User: How can a small protein grip a site made largely of beta strands, where backbone groups, hydrophobic patches and charges lie side by side? The target is acyl-coenzyme A thioesterase 13 from Kickxellaceae, and the binder is a 73-residue minibinder.

Target: MAPSSTAFNHVRKVIQAVQERNGFDALCFKQMKLLSADTGHVRGEVQVAKEYLNAIGGTHGGWLSTMVDVGGSLAIASYGFKTTGVSTDLSVSFLAATKEGANVVFDARVLKLGRTLAYTRVDIFSNDKMIATGNHTKYIAREQESKGDTN

Starting binder: SDFDFDDMDPEQRARLHANLAAMLAAVEAGGGPEAGFAGSRAALFSSDMDFSDPKVRRRFIRDLRRILREMDQ

Reply: It has to match each patch in shape and polarity. All structures and binding effects here are computed, not measured. Every swap is in the binder, and each variant is built on and compared with the best design so far.

User: Binder F45, in a loop, rests on target V86. Is F45W predicted to reduce affinity?

Reply: No, it stays about level, so the starting design stands. The larger ring lies against target S87 instead, apparently trading one contact for another.

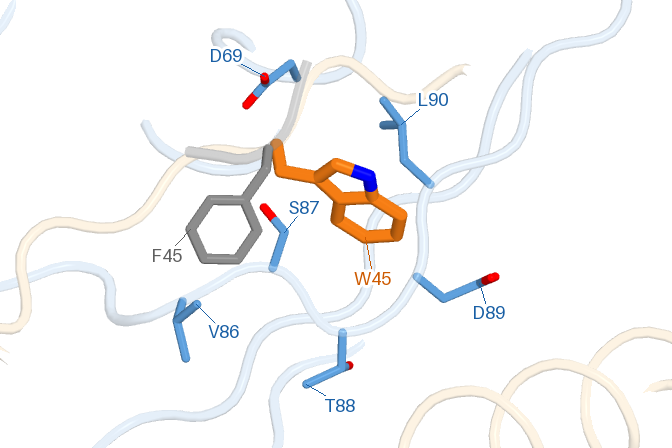
F45W near target V86 and S87, with the old side chain gray, the new one orange and target residues blue. These views use one predicted model apiece and draw its polar contacts as dashes; the text follows the consensus of the predictions, so the two can differ.

User: Loop residue F3 lies against target K112, L117 and Y119. Is weaker binding predicted with F3W?

Reply: No, comparable binding is predicted. Tryptophan keeps those partners, adds target A118 and hydrogen-bonds to the L117 backbone. Binder D2 loses target R115, perhaps offsetting the gain.

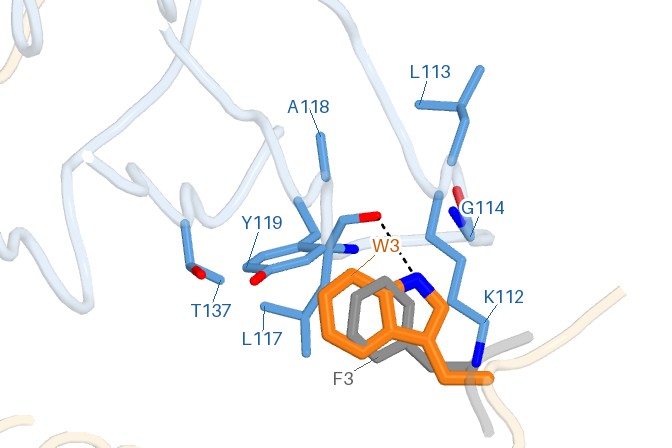
F3W with target K112, L117, A118 and Y119.

User: L16, in the first helix, touches target T88. Is the prediction for L16M better, worse or a tie?

Reply: A tie. Methionine reaches target L117 and T137 instead, suggesting that either hydrophobic chain fits here.

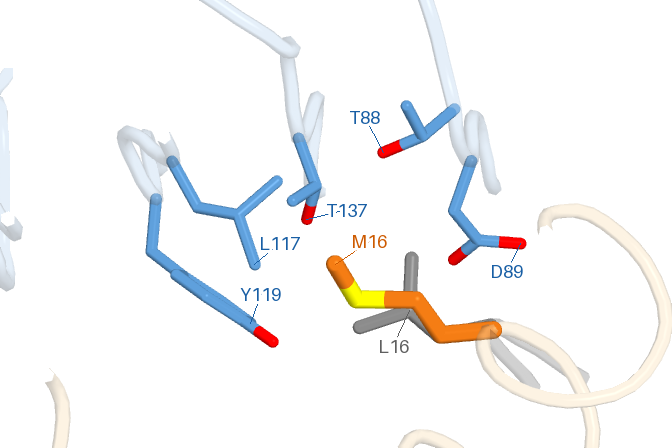
L16M with target T88, L117 and T137.

User: L64, in the third helix, sits against target Y139. Does L64K reduce the computed affinity?

Reply: Yes, and the swap is dropped. No reliable binding arrangement emerges. Burying a charge where leucine meets an aromatic ring is probably costly.

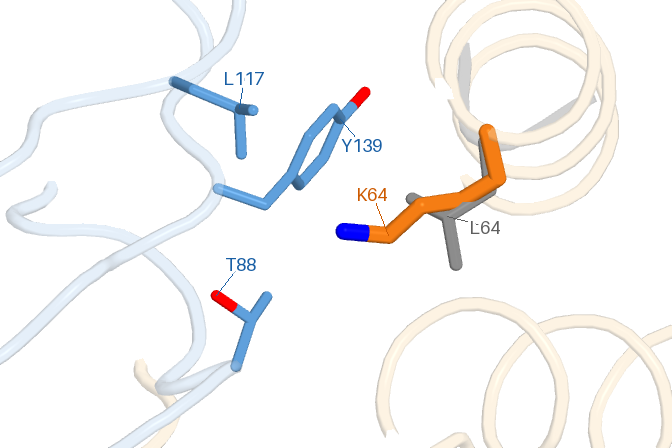
L64K near target Y139.

User: Loop residue F37 contacts target T88, while R59 in the third helix grazes target Y139, A141 and R142. Is F37Q+R59K expected to bind less well?

Reply: No, similar binding is expected. Q37 hydrogen-bonds to the target's S87 backbone and K59 meets A141, but binder S46 loses its bond to target D69. Gains and losses may cancel.

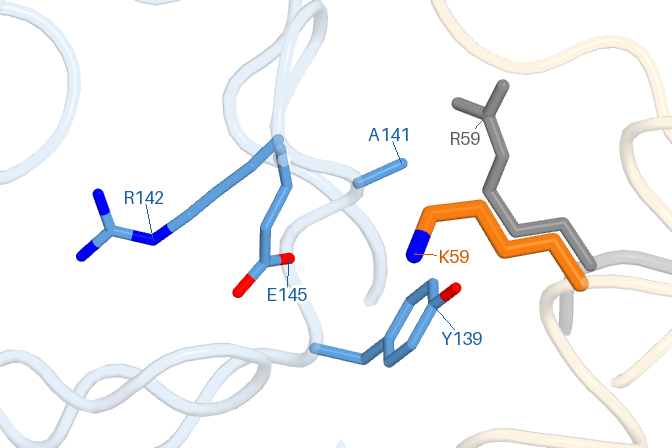
R59K with target Y139, A141 and R142.

User: N19, in the first helix, hydrogen-bonds to target D89 and the T88 backbone. How would you tag N19K?

Reply: Predicted worse. Lysine only brushes those residues, and both bonds disappear. Although D89 offers an opposite charge, the short amide seems to fit in a way the long amine cannot.

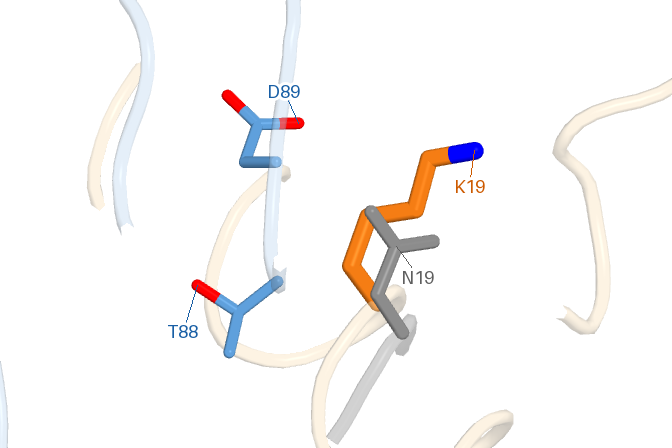
N19K with target T88 and D89.

User: Back at F3, against target K112, L117 and Y119, does F3Y lower the predicted affinity?

Reply: No, it is essentially unchanged. Tyrosine keeps K112 and Y119 but loses L117. The patch appears to accept various aromatic rings.

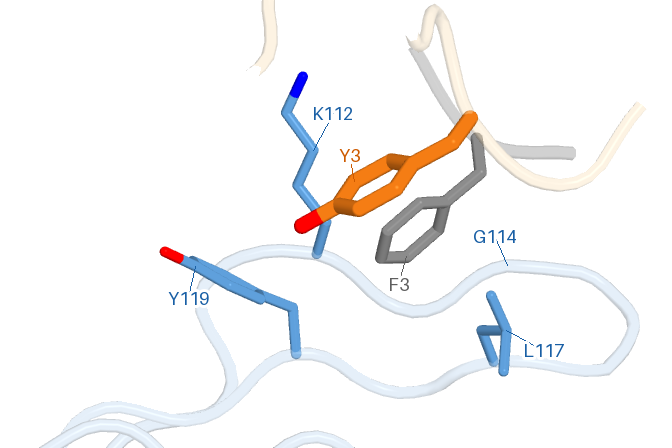
F3Y with target K112, L117 and Y119.

User: Is F37I, replacing the ring on target T88, expected to weaken binding?

Reply: No, comparable binding is expected. Isoleucine makes no lasting target contact, so the ring seems dispensable.

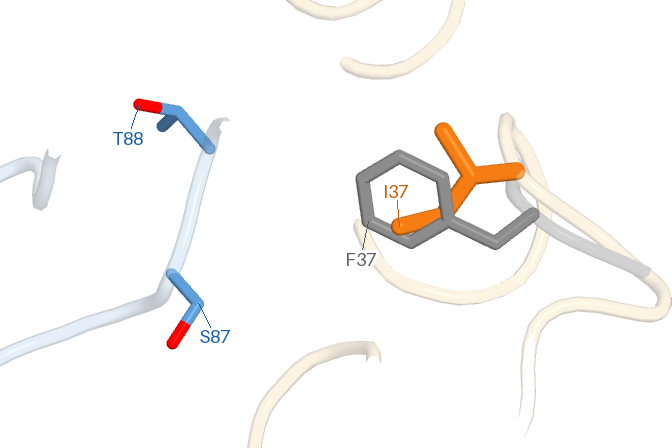
F37I near target S87 and T88.

User: Loop residue D2 touches target G114 and R115, and L20 in the first helix touches target T88. Where does D2S+L20H fall?

Reply: It is a predicted tie. S2 loses steady contact, while H20 hydrogen-bonds to T88 and reaches target L117. Binder D7 also gains a salt bridge with target K112, so the changes may balance.

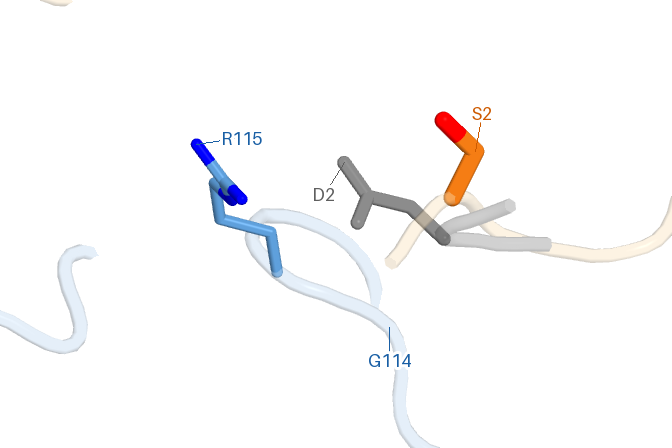
D2S near target G114 and R115.

User: Does F45Q, removing the ring on target V86, cost any predicted affinity?

Reply: No, the prediction hardly moves. Glutamine finds no stable partner, and binder L44 slips off target S65 and L90, suggesting that these contacts contribute little.

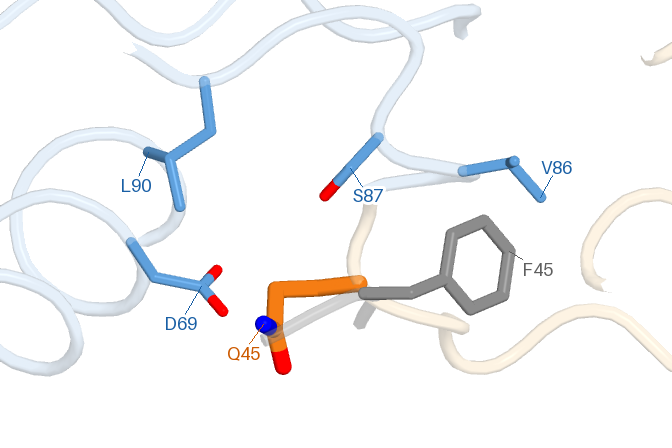
F45Q near target V86, S87 and L90.

User: Loop residue P33 also rests on target V86. Is poorer binding expected from P33D?

Reply: Yes, weaker binding is predicted, and the complex has no dependable modelled arrangement. Aspartate may suit the nonpolar valine poorly, or the loop may need proline's rigidity.

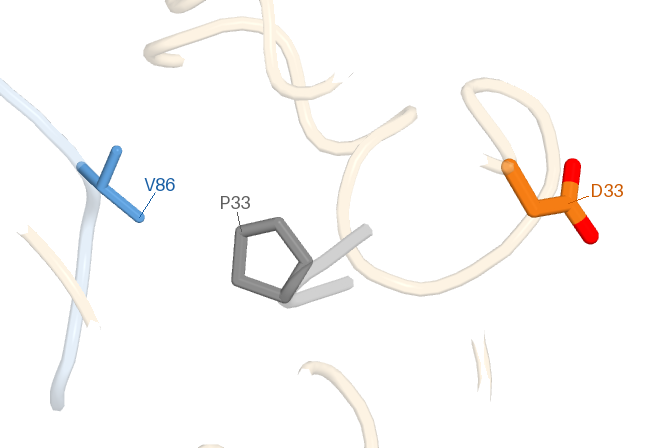
P33D near target V86, with the variant laid onto the earlier design's pose.

User: Loop residue D48 touches target T83 and hydrogen-bonds with T84 and G85. Better, worse or tied for D48L?

Reply: Tied, by prediction. The binder shifts, leucine only skims T84, and binder D7 forms a salt bridge with target K112. The contacts do not readily explain why losing those hydrogen bonds costs so little.

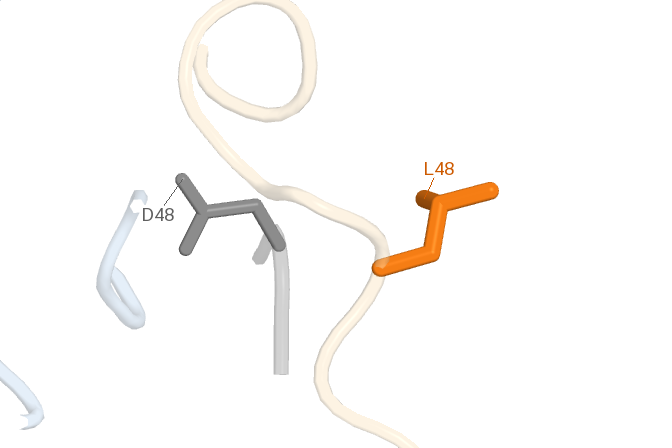
D48L, with the old binder laid onto the new pose and no target residue close enough to draw.

User: D2 touches target G114 and R115, and R59 grazes target Y139, A141 and R142. Does D2E+R59Q reduce the computed affinity?

Reply: No, it raises the predicted affinity and becomes the best design so far. E2 hydrogen-bonds to the target backbone at R115, T116 and L117, and to the T116 side chain. Q59 still makes only glancing contact. Glutamate's extra reach is a plausible cause, though removing a positive charge near R142 could also help, and neither swap is tested alone.

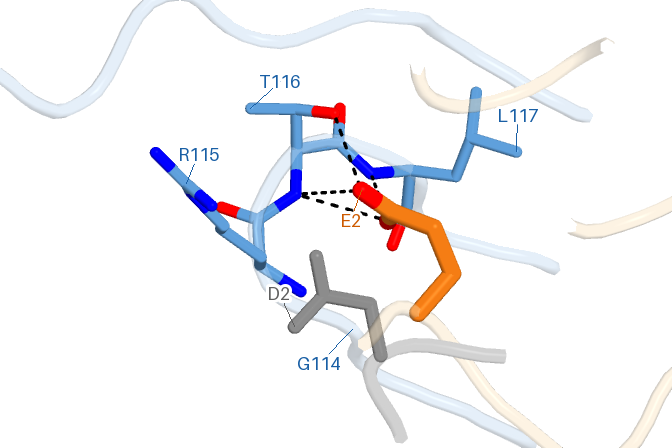
D2E with target R115, T116 and L117.

User: In that design, L44 in the second helix contacts target S65 and L90. Is L44D predicted to bind less well?

Reply: No, comparable binding is expected, and L44 stays. Aspartate holds no steady contact, so this hydrophobic patch seems to add little.

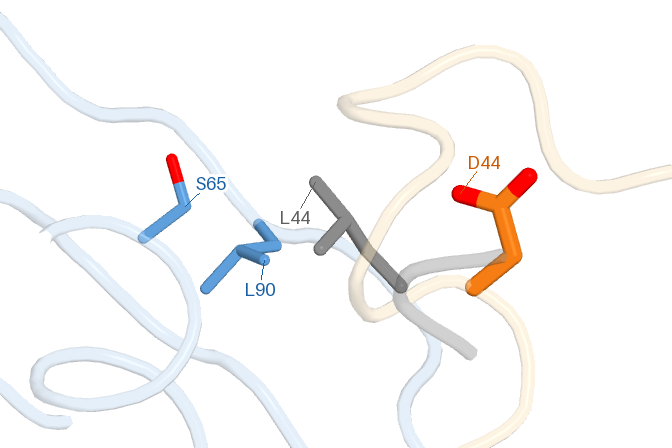
L44D near target S65 and L90.

User: Q12, in the first helix, hydrogen-bonds to target Y119 and N135. Which tag fits Q12N?

Reply: Predicted better, so it joins the best design so far. Asparagine keeps both bonds, while binder D7 and F51 gain contact with target K112 and V86, and binder S46 loses two hydrogen bonds. A shorter amide may hold its partners with less flexibility, but the contacts do not settle the reason.

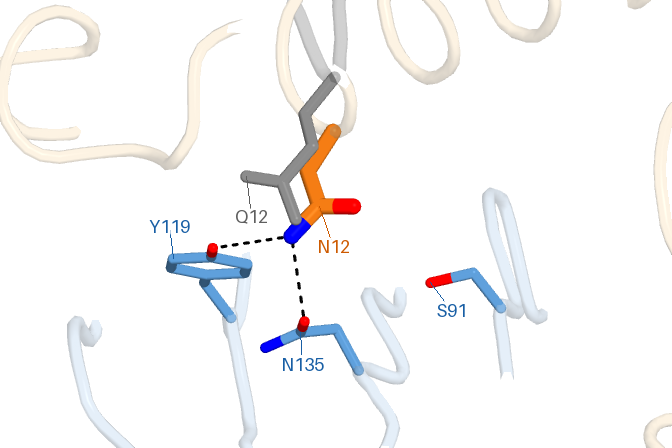
Q12N with target Y119 and N135.

User: L16 now touches target T88 and T137, and F37 touches target S87, T88 and D89. Does L16G+F37Y reduce the modelled affinity?

Reply: Yes, the predicted drop is large. The binder shifts, G16 loses contact, Y37 scarcely reaches T88 and D89, and binder E2 and F3 lose some packing. Glycine leaves a gap and tends to destabilize helices, making it the likelier cause, especially as position 37 tolerates other swaps. Tyrosine's share remains unknown.

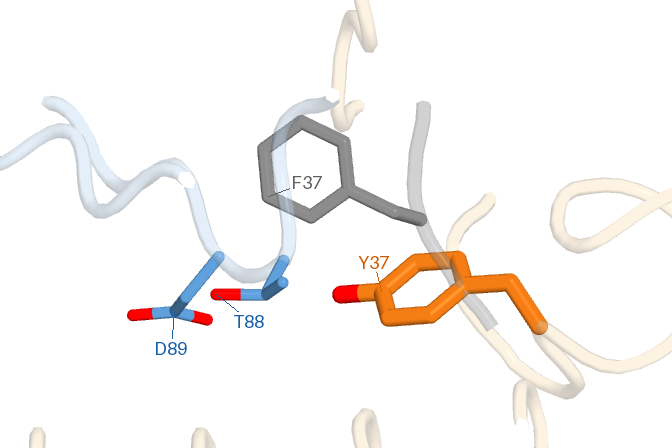
F37Y near target T88 and D89, with the old binder laid onto the new pose.

User: Loop residue M49 lies over target G85, V86 and Y139. Is weaker binding expected with M49Y?

Reply: No, stronger binding is predicted, and this becomes the best design so far. Tyrosine keeps those contacts, packs against target T83 and A141, and hydrogen-bonds to T83 and the A141 backbone. A ring with a polar tip seems well suited to a nonpolar patch with a polar rim.

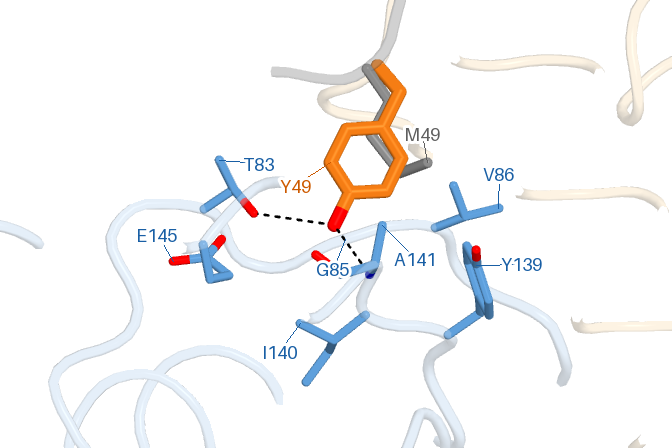
M49Y with target T83, G85, V86, Y139 and A141.

User: S1, at the chain's start, shares a backbone hydrogen bond with target R115, and N12 bonds to target Y119 and N135. How does S1T+N12E rate?

Reply: Predicted worse, so neither swap is kept. T1 preserves the backbone bond, but E12 holds only Y119. Unlike the amides of asparagine and glutamine, a carboxylate cannot donate a hydrogen bond, which may explain losing N135. An effect of S1T cannot be excluded.

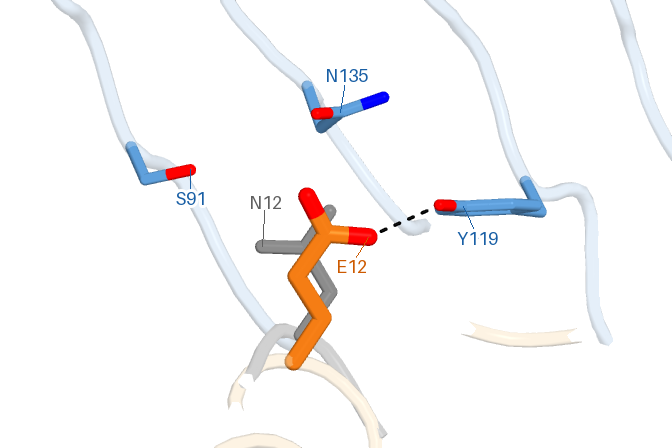
N12E with target Y119 and N135.

User: E2 bonds to target R115, T116 and L117, and F45 rests on target V86. Does E2R+F45A reduce the predicted affinity?

Reply: Yes, sharply, according to the prediction. R2 loses those hydrogen bonds and puts a positive charge beside R115, binder S1 loses its backbone bond, and A45 has no lasting contact. Since F45Q gives up the same ring with little effect, the charge reversal is the likelier cause, though it is not isolated.

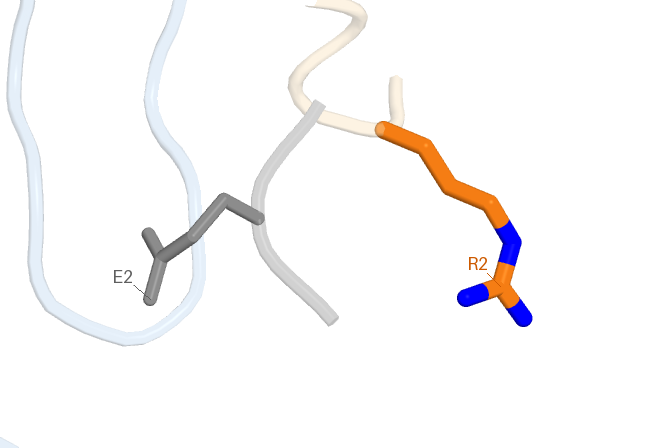
E2R, with the old binder laid onto the new pose and no target residue close enough to draw.

User: Which design comes out best overall?

Reply: The one carrying D2E+Q12N+M49Y+R59Q. It is predicted to bind far better than the start, with a confidently modelled interface.

Final binder: SEFDFDDMDPENRARLHANLAAMLAAVEAGGGPEAGFAGSRAALFSSDYDFSDPKVRRQFIRDLRRILREMDQ

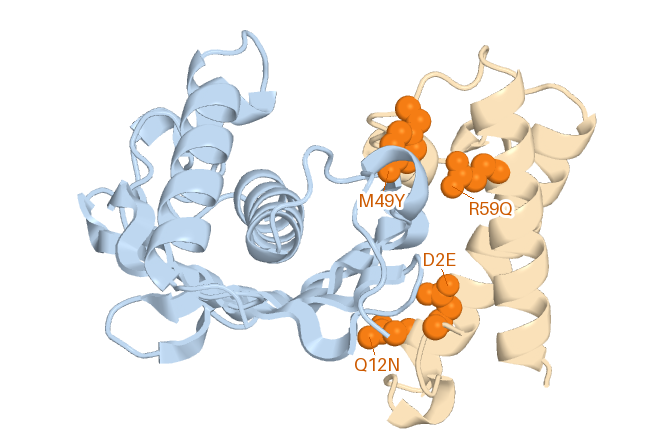
The final complex, with the target pale blue, the binder pale orange and side chains that differ from the start as orange spheres.

User: What does this target want from a binder?

Reply: The predictions favor well-placed hydrogen bonds around hydrophobic packing. On the binder, that means glutamate at 2 for target R115 through L117, seen together with glutamine at 59. It also means asparagine at 12 for target Y119 and N135, asparagine at 19 for target T88 and D89, and tyrosine at 49 between target T83 and A141.

For packing, they favor an aromatic ring at binder position 3, leucine or methionine at 16, proline at 33 against target V86, and leucine at 64 against target Y139. Binder positions 37, 44, 45 and 48 tolerate some substitution.

They disfavor lysine at binder positions 19 and 64 and aspartate at 33. Arginine at 2, glutamate at 12 and glycine at 16 also look worth avoiding, though each appears only alongside another swap.